# Substitutions in a helical minibinder against a Lacibacter lipoprotein

The target is a lipoprotein from Lacibacter, or possibly one domain of it. The binding site spans strands and loops, mixing acidic side chains with aromatic residues and exposed backbone. An 80-residue minibinder meets it with its second and third helices.

Target sequence: MKHLFLALIALAFVFTSCTKEANCIEGTIQWGGEPAADGLGWYLESEEFTKPVKLKNLSSTYQVDDLAVSACLLKTDEKYQCFCAEPLDVYSIKSIHKR

Starting binder: DEEIERIIRIIIRLIIIALNNVDDEELIRRAISTIRKKIRELLKRAKNEEEKQRIRSIKRRTYSIFKYIIELYRRRRQQQ

Folding the sequences together gives this model.
């Protein structure tokens, strides 16, 4: 009985210890067309990703097409619906600076 | 650069295909996805800021055309 209870507590720790890991990458800010017309809006292009990296809440300071940046990102559970081959994963920006 | 011009011609061909098939959602989605990849290739090959500005202009014009294509697609869906 006590061993099963301890096992359940240990299993809960494993699940609750799953932390989001920031990914710090270099890339360029890209304009992917008007969101109201199902364009991508502002996204990050990087060699480390095969798909556009949809950005959540990009500051207007960084809304410059083809701007070189370094960014630390956190993957969210959100999907971005677009006129694209498949919905995009949405990333939040932990930090960003111009290169 | 001869490769840059070849890639631009591919983008134009994809636009024409999408324009001729505005009721084919999957084809439009594949075309614009491929075009985004081709624009990425162009930006990698650009040697200077002047070439990058040309590519950014092509990008803007291409996305304006696709806005129109998607509006036509939606109009046809609304008529059903």
């Amino acid at each position: 009985m006590k061993h099963l209870f301890l096992a359940l507590i240990a299993l809960a720790f494993v699940f609750t210890s799953c932390t989001k890991e920031a990914n710090c990458i270099e890339g360029t800010i890209q304009w992917g067309g008007e969101p109201a017309a199902d364009g991508l809006g502002w996204y990050l292009e990087s060699e480390e990703f095969t798909k556009p990296v949809k950005l959540k809440n990009l500051s207007s300071t960084y809304q410059v097409d083809d701007l070189a940046v370094s960014a630390c990102l956190l993957k969210t559970d959100e999907k971005y619906q677009c006129f694209c081959a498949e919905p995009l994963d949405v990333y939040s920006i932990k930090s960003i600076h111009k290169r | 650069d001869e490769e840059i011009e070849r890639i631009i011609r591919i983008i134009i061909r994809l636009i024409i295909i999408a324009l001729n098939n505005v009721d084919d959602e999957e084809l439009i989605r594949r075309a614009i996805s491929t075009i985004r990849k081709k624009i990425r290739e162009l930006l990698k090959r650009a040697k200077n800021e002047e070439e990058k500005q040309r590519i950014r202009s092509i990008k803007r014009r291409t996305y304006s055309i696709f806005k129109y294509i998607i509006e036509l697609y939606r109009r046809r869906r609304q008529q059903q």

All structures and binding effects here are model predictions, and experiments might show something different. Substitutions are always in the binder, and each variant is built on the best design so far, initially the starting binder.

## S33->D/I70->V

S33 on helix 2 only grazes the target's A85, while I70 on helix 3 rests on the target's F83. Against the start, this pair is predicted to make a better binder, and it is carried forward.

D33 packs on A85, and V70 keeps the F83 contact. Binder R36 trades a hydrogen bond to the target's G32 backbone for packing on its Y43 and P52, and binder R74 gains a bond to the target's A36 backbone. The closer fit may help, though neither substitution is tested alone.

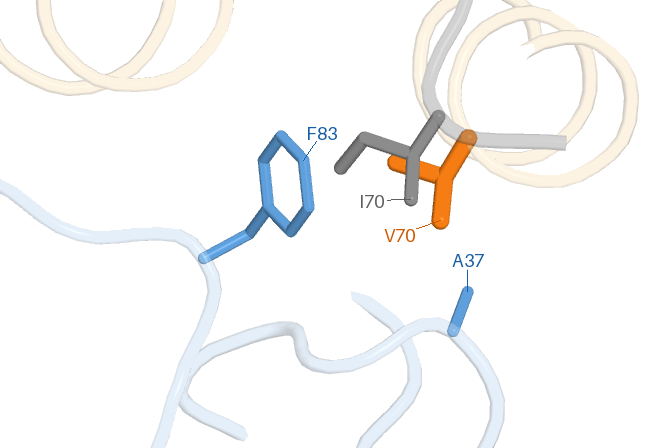
I70->V beside target A37 and F83, with the old side chain gray, the new one orange and target residues blue. Here and below, any dashes link polar atoms that lie close in one sampled model; a bond that most other predictions lack is treated as absent in the text.

## D33->Y/R56->K

D33 sits against the target's A85, and R56 on helix 3 forms a salt bridge with the target's D66. Predicted engagement falls sharply, so the pair is dropped.

No reliable pose emerges. Tyrosine may be too bulky, or lysine may lack arginine's reach despite sharing its charge.

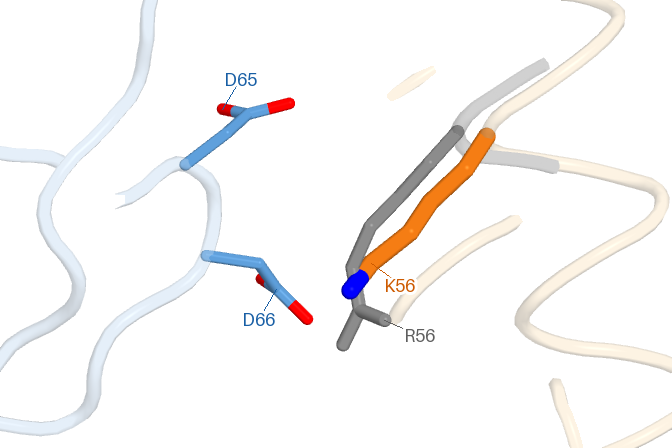
R56->K with target D65 and D66.

## K59->L

K59 on helix 3 hydrogen-bonds to the target's Q30 and W31 backbone and pairs with its D65. The result is a large predicted loss of affinity, and lysine stays.

The variant has no convincing pose. Leucine offers neither charge nor a side-chain hydrogen-bond donor, which probably costs all three polar interactions.

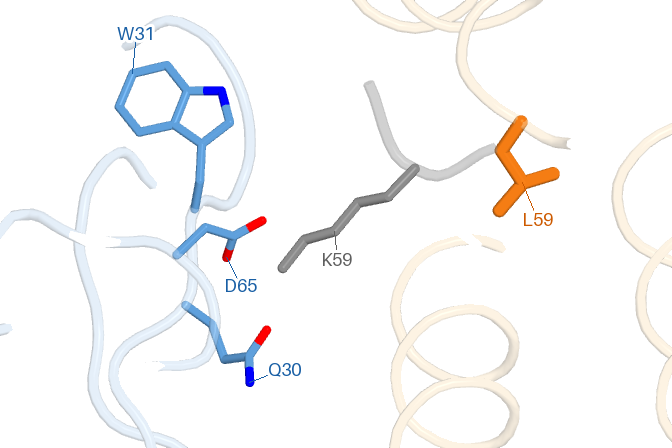
K59->L with target Q30, W31 and D65, the variant laid onto the earlier design's pose.

## R29->A/V70->A

R29 on helix 2 bonds to the backbone of target C82 and C84 and, like V70, lies against target F83. With both changed, the binder is expected to grip more loosely, so neither is kept.

A29 touches only C84. A70 still reaches F83, now joined by binder I32. The lost backbone bonds are a plausible cause, although the smaller residue at 70 may contribute.

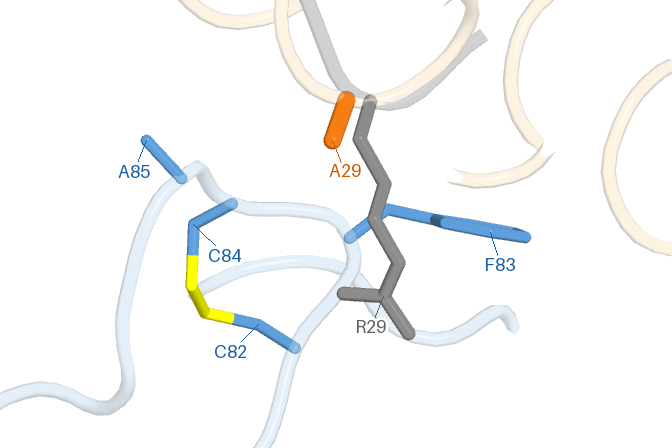
R29->A with target C82, F83, C84 and A85.

## L43->R

L43 on helix 2 leans on the target's D66. This variant is predicted to bind more strongly and becomes the best design so far.

R43 packs on the target's Q30 and forms a salt bridge with its E45. Binder D33 adds packing on target C84 and a bond to the A85 backbone, while binder R36 leaves target Y43 and P52. A positive side chain likely suits these acidic surroundings better than leucine.

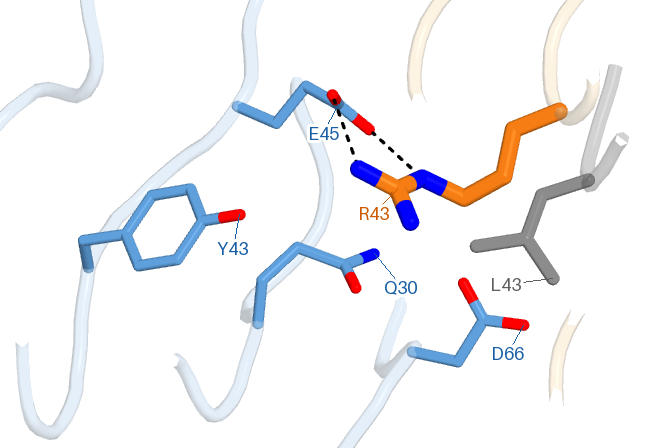
L43->R with target Q30, Y43, E45 and D66.

## L14->I/Y63->L

L14 on helix 1 has no lasting target contact, and Y63 on helix 3 covers the target's G32. Compared with the best design so far, the pair is predicted to give a much poorer binder and is discarded.

With no dependable pose, the contacts cannot say why. Beta-branched isoleucine might disturb the binder's own packing, but this variant cannot separate the two changes.

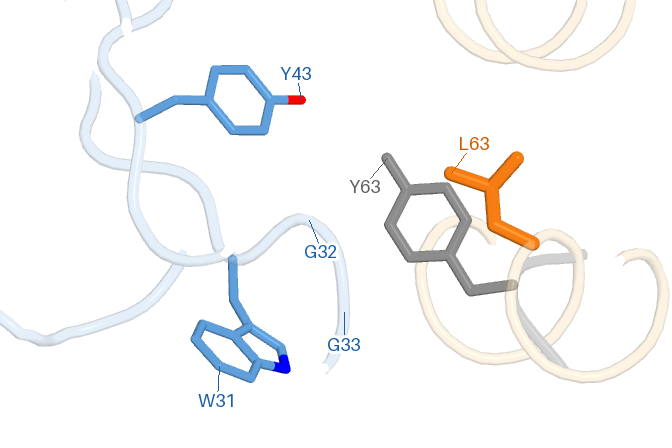
Y63->L with target W31, G32, G33 and Y43, the variant laid onto the earlier design's pose.

## R56->E

R56 packs on the target's D66 and pairs with its charge. Modelled engagement weakens greatly, so arginine remains.

E56 lies close to the target's D65, and binder R43 loses its packing on target Q30. Replacing attraction with repulsion is the likely problem.

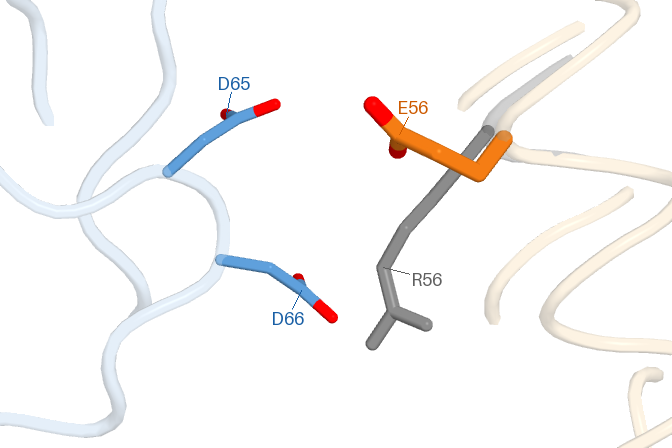
R56->E with target D65 and D66.

## R40->Y/R74->K

R40 on helix 2 rests on target E45 and bonds to the backbone of target S46 and F49. R74 on helix 3 pairs with target D38. Predicted affinity comes out about level, and the pair is not adopted.

Y40 still packs on E45 and bonds to the target's E47 backbone instead, while K74 keeps the salt bridge. Binder Y63 also gains a bond to target Y43. The replacements seem to do comparable jobs.

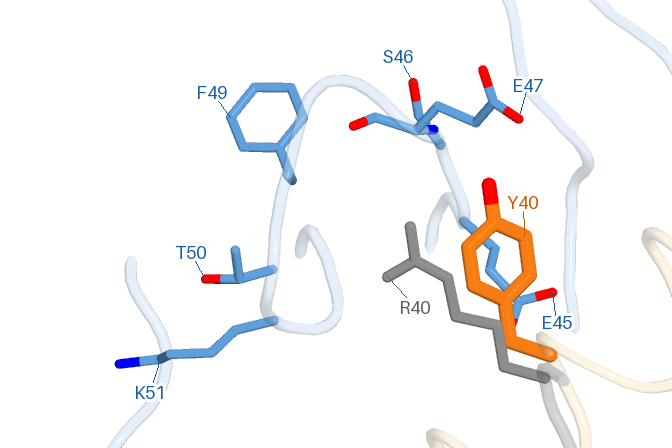
R40->Y with target E45, S46, E47, F49, T50 and K51.

## I55->V/E71->Q

Neither I55 nor E71, both on helix 3, touches the target consistently. Once both are substituted, the binder is expected to hold more tightly, and both are carried forward.

The new residues also stay off the target, so contacts do not explain the gain. Removing a negative charge could help against an acidic site, but that is speculation.

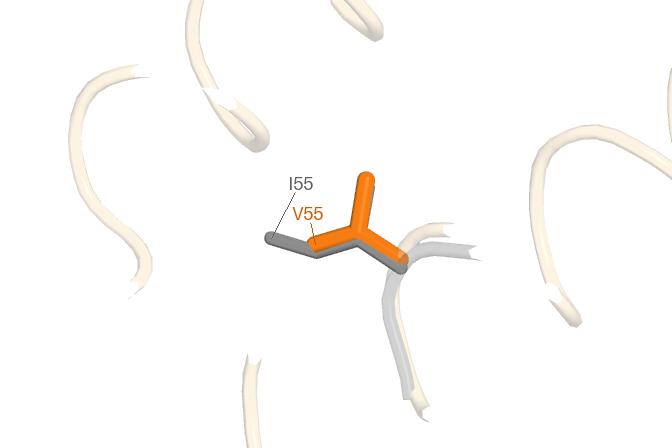
I55->V, with no target residue close enough to draw.

## R43->I/Y73->H

R43 bonds to the target's Q30 and pairs with its E45, while Y73 on helix 3 packs on target F83. The variant is predicted to bind far less strongly and is set aside.

I43 only packs on Q30, and H73 still meets F83. Binder R40 loses its backbone bond to target S46, K44 its salt bridge to target E47, and K59 its backbone bond to target W31. Losing arginine plausibly loosens this polar network, though histidine may share the blame.

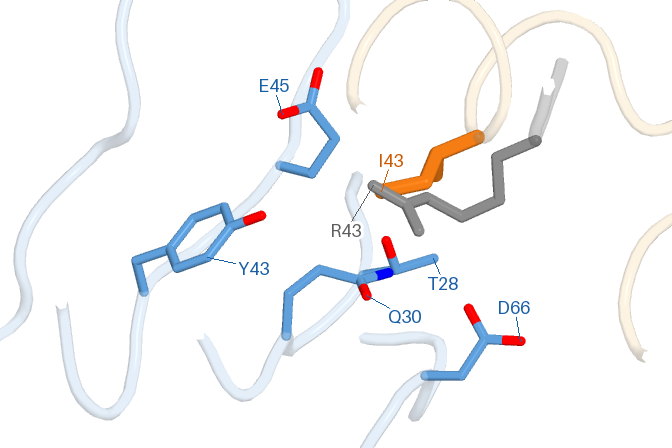
R43->I with target T28, Q30, Y43, E45 and D66.

## R30->Y/Y63->L

R30 on helix 2 brushes the target's A85. Y63 packs on target G32 and bonds to target Y43. This pair is predicted to improve on the best design so far and replaces it.

Y30 makes no persistent contact, while L63 spreads across the target's W31, G32 and G33. Glycines leave backbone exposed for close packing, which may suit leucine, although Y30 could also matter. The earlier loss with Y63->L therefore probably involves L14->I or the different background.

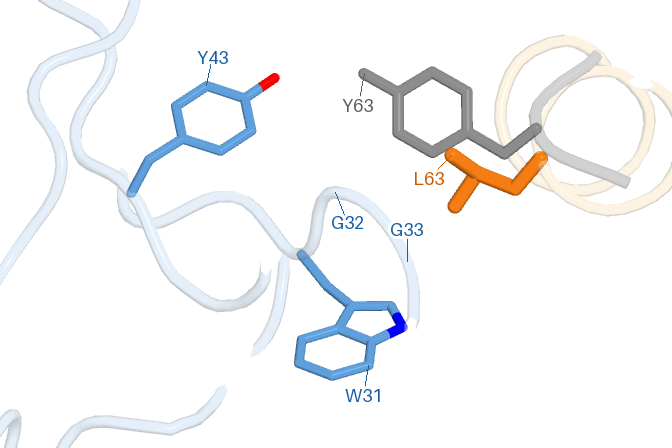
Y63->L with target W31, G32, G33 and Y43.

## R40->D/K59->L

R40 contacts the target's E45, S46 and F49, while K59 engages its Q30, W31 and D65. Computed engagement drops steeply, and both substitutions are rejected.

The binder takes a different pose, with D40 bonding to target Y43 and L59 making no regular contact. Since K59->L alone is already very damaging in the predictions, the cost of D40 is unclear.

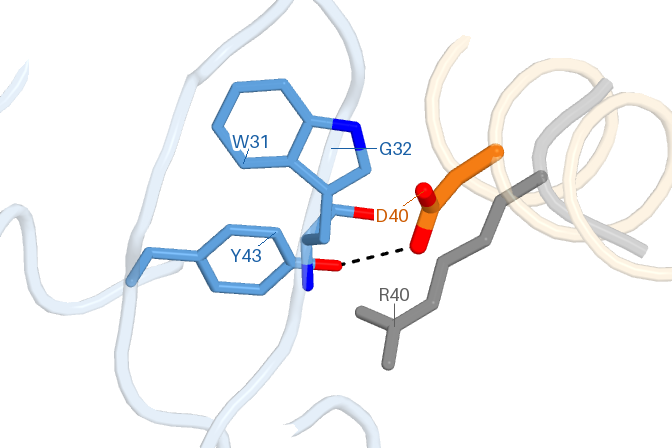
R40->D with target W31, G32 and Y43, the old binder laid onto the new pose.

## L63->N

L63 lies across the target's W31, G32 and G33. Predicted affinity is roughly unchanged, and leucine is retained.

N63 keeps both glycine contacts and bonds to the W31 backbone, while binder R36 loses its bond to the target's F83 backbone. Exposed backbone apparently accepts either a polar or a nonpolar partner of this size.

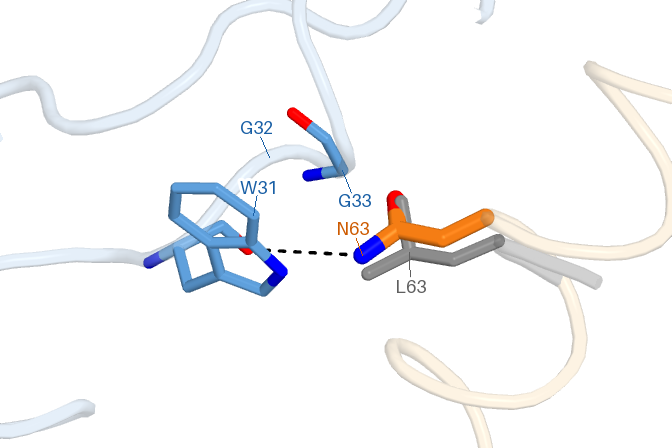
L63->N with target W31, G32 and G33.

## I32->L/R36->K

On helix 2, I32 packs on target F83, and R36 packs on target L40 and bonds to the F83 backbone. After these changes the modelled grip is looser, so they are not kept.

L32 maintains its contact, but K36 hardly reaches either partner. That points toward the shorter lysine without proving it responsible.

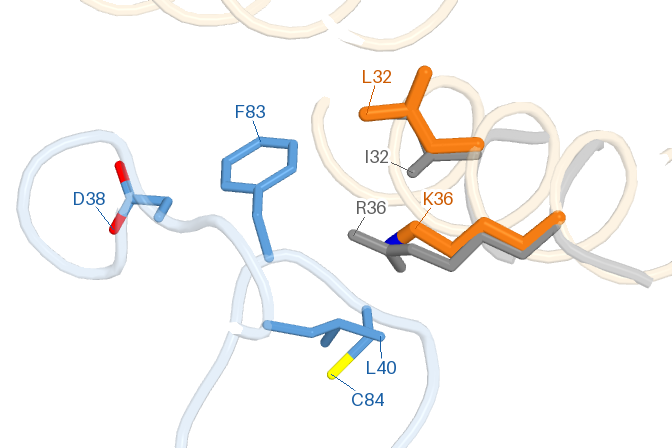
R36->K and I32->L with target D38, L40, F83 and C84.

## R36->E

R36 spans the target's L40 and F83 backbone. The variant is predicted to bind less strongly, and arginine stays.

E36 only skims target Y43, and binder D33 loses its packing on target C84 and its bond to the A85 backbone. Taken with the lysine variant, this suggests that arginine's length and hydrogen bonding matter as well as its charge.

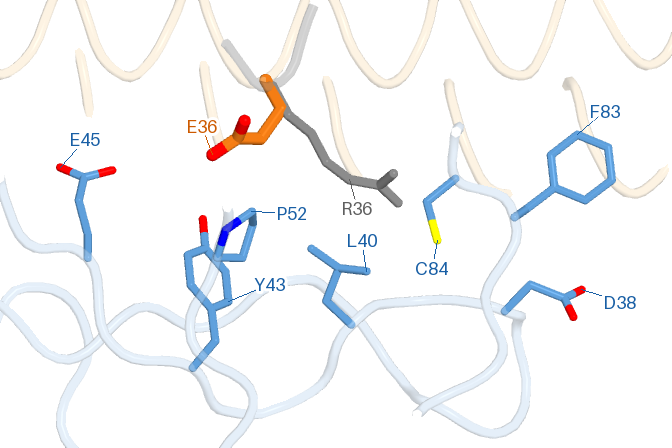
R36->E with target D38, L40, Y43, E45, P52, F83 and C84.

## D23->E/L42->A

D23 in a loop and L42 on helix 2 make no sustained target contact. The pair is predicted to leave binding about as it is and is not taken up.

Both replacements remain off the interface, which may be why little changes.

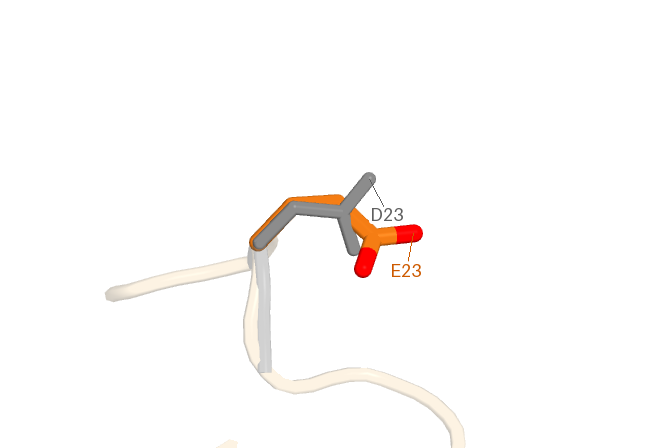
D23->E, with no target residue near enough to show.

## I28->L/V70->I

I28 on helix 2 packs on target F83, and V70 touches target D38 and F83. Predicted engagement holds about steady, so the best design so far stands.

L28 and I70 keep the same partners, suggesting that this patch tolerates modest changes in hydrophobic shape.

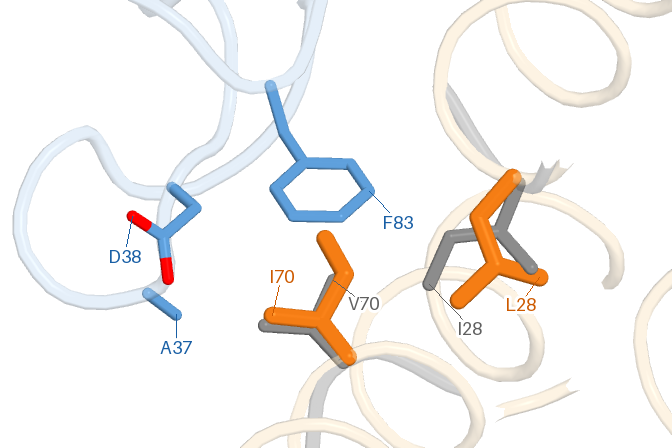
V70->I and I28->L with target A37, D38 and F83.

## The final design

The best design overall carries R30->Y/S33->D/L43->R/I55->V/Y63->L/I70->V/E71->Q. It is predicted to bind far better than the start, with a confidently modelled interface.

Final binder: DEEIERIIRIIIRLIIIALNNVDDEELIRYAIDTIRKKIRELRKRAKNEEEKQRVRSIKRRTLSIFKYIVQLYRRRRQQQ

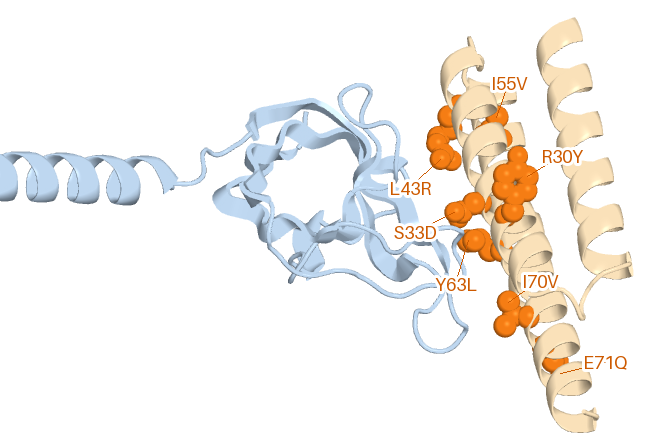
The whole final complex, with the target pale blue, the binder pale orange and side chains that differ from the start as orange spheres.

## What this target wants from a binder

The predictions favor positive side chains facing the target's acids: binder R43 at E45, R56 at D66, and K59 at D65, where it also bonds to Q30 and the W31 backbone. Binder K44 and R74 add salt bridges to target E47 and D38.

They also favor a hydrophobic cradle for target F83, formed by binder I28, I32, V70 and Y73, with binder R29, D33 and R36 bonding to the backbone of that loop. Binder position 63 takes leucine or asparagine against the target's glycines. Position 40 takes arginine or, when paired with K74, tyrosine beside target E45.

The changes to avoid, on these predictions, are glutamate at binder positions 36 or 56 and leucine at 59. Shortening the arginines at 29, 36, 43 or 56 also looks risky, even to lysine at 36 or 56, though that evidence comes largely from paired substitutions.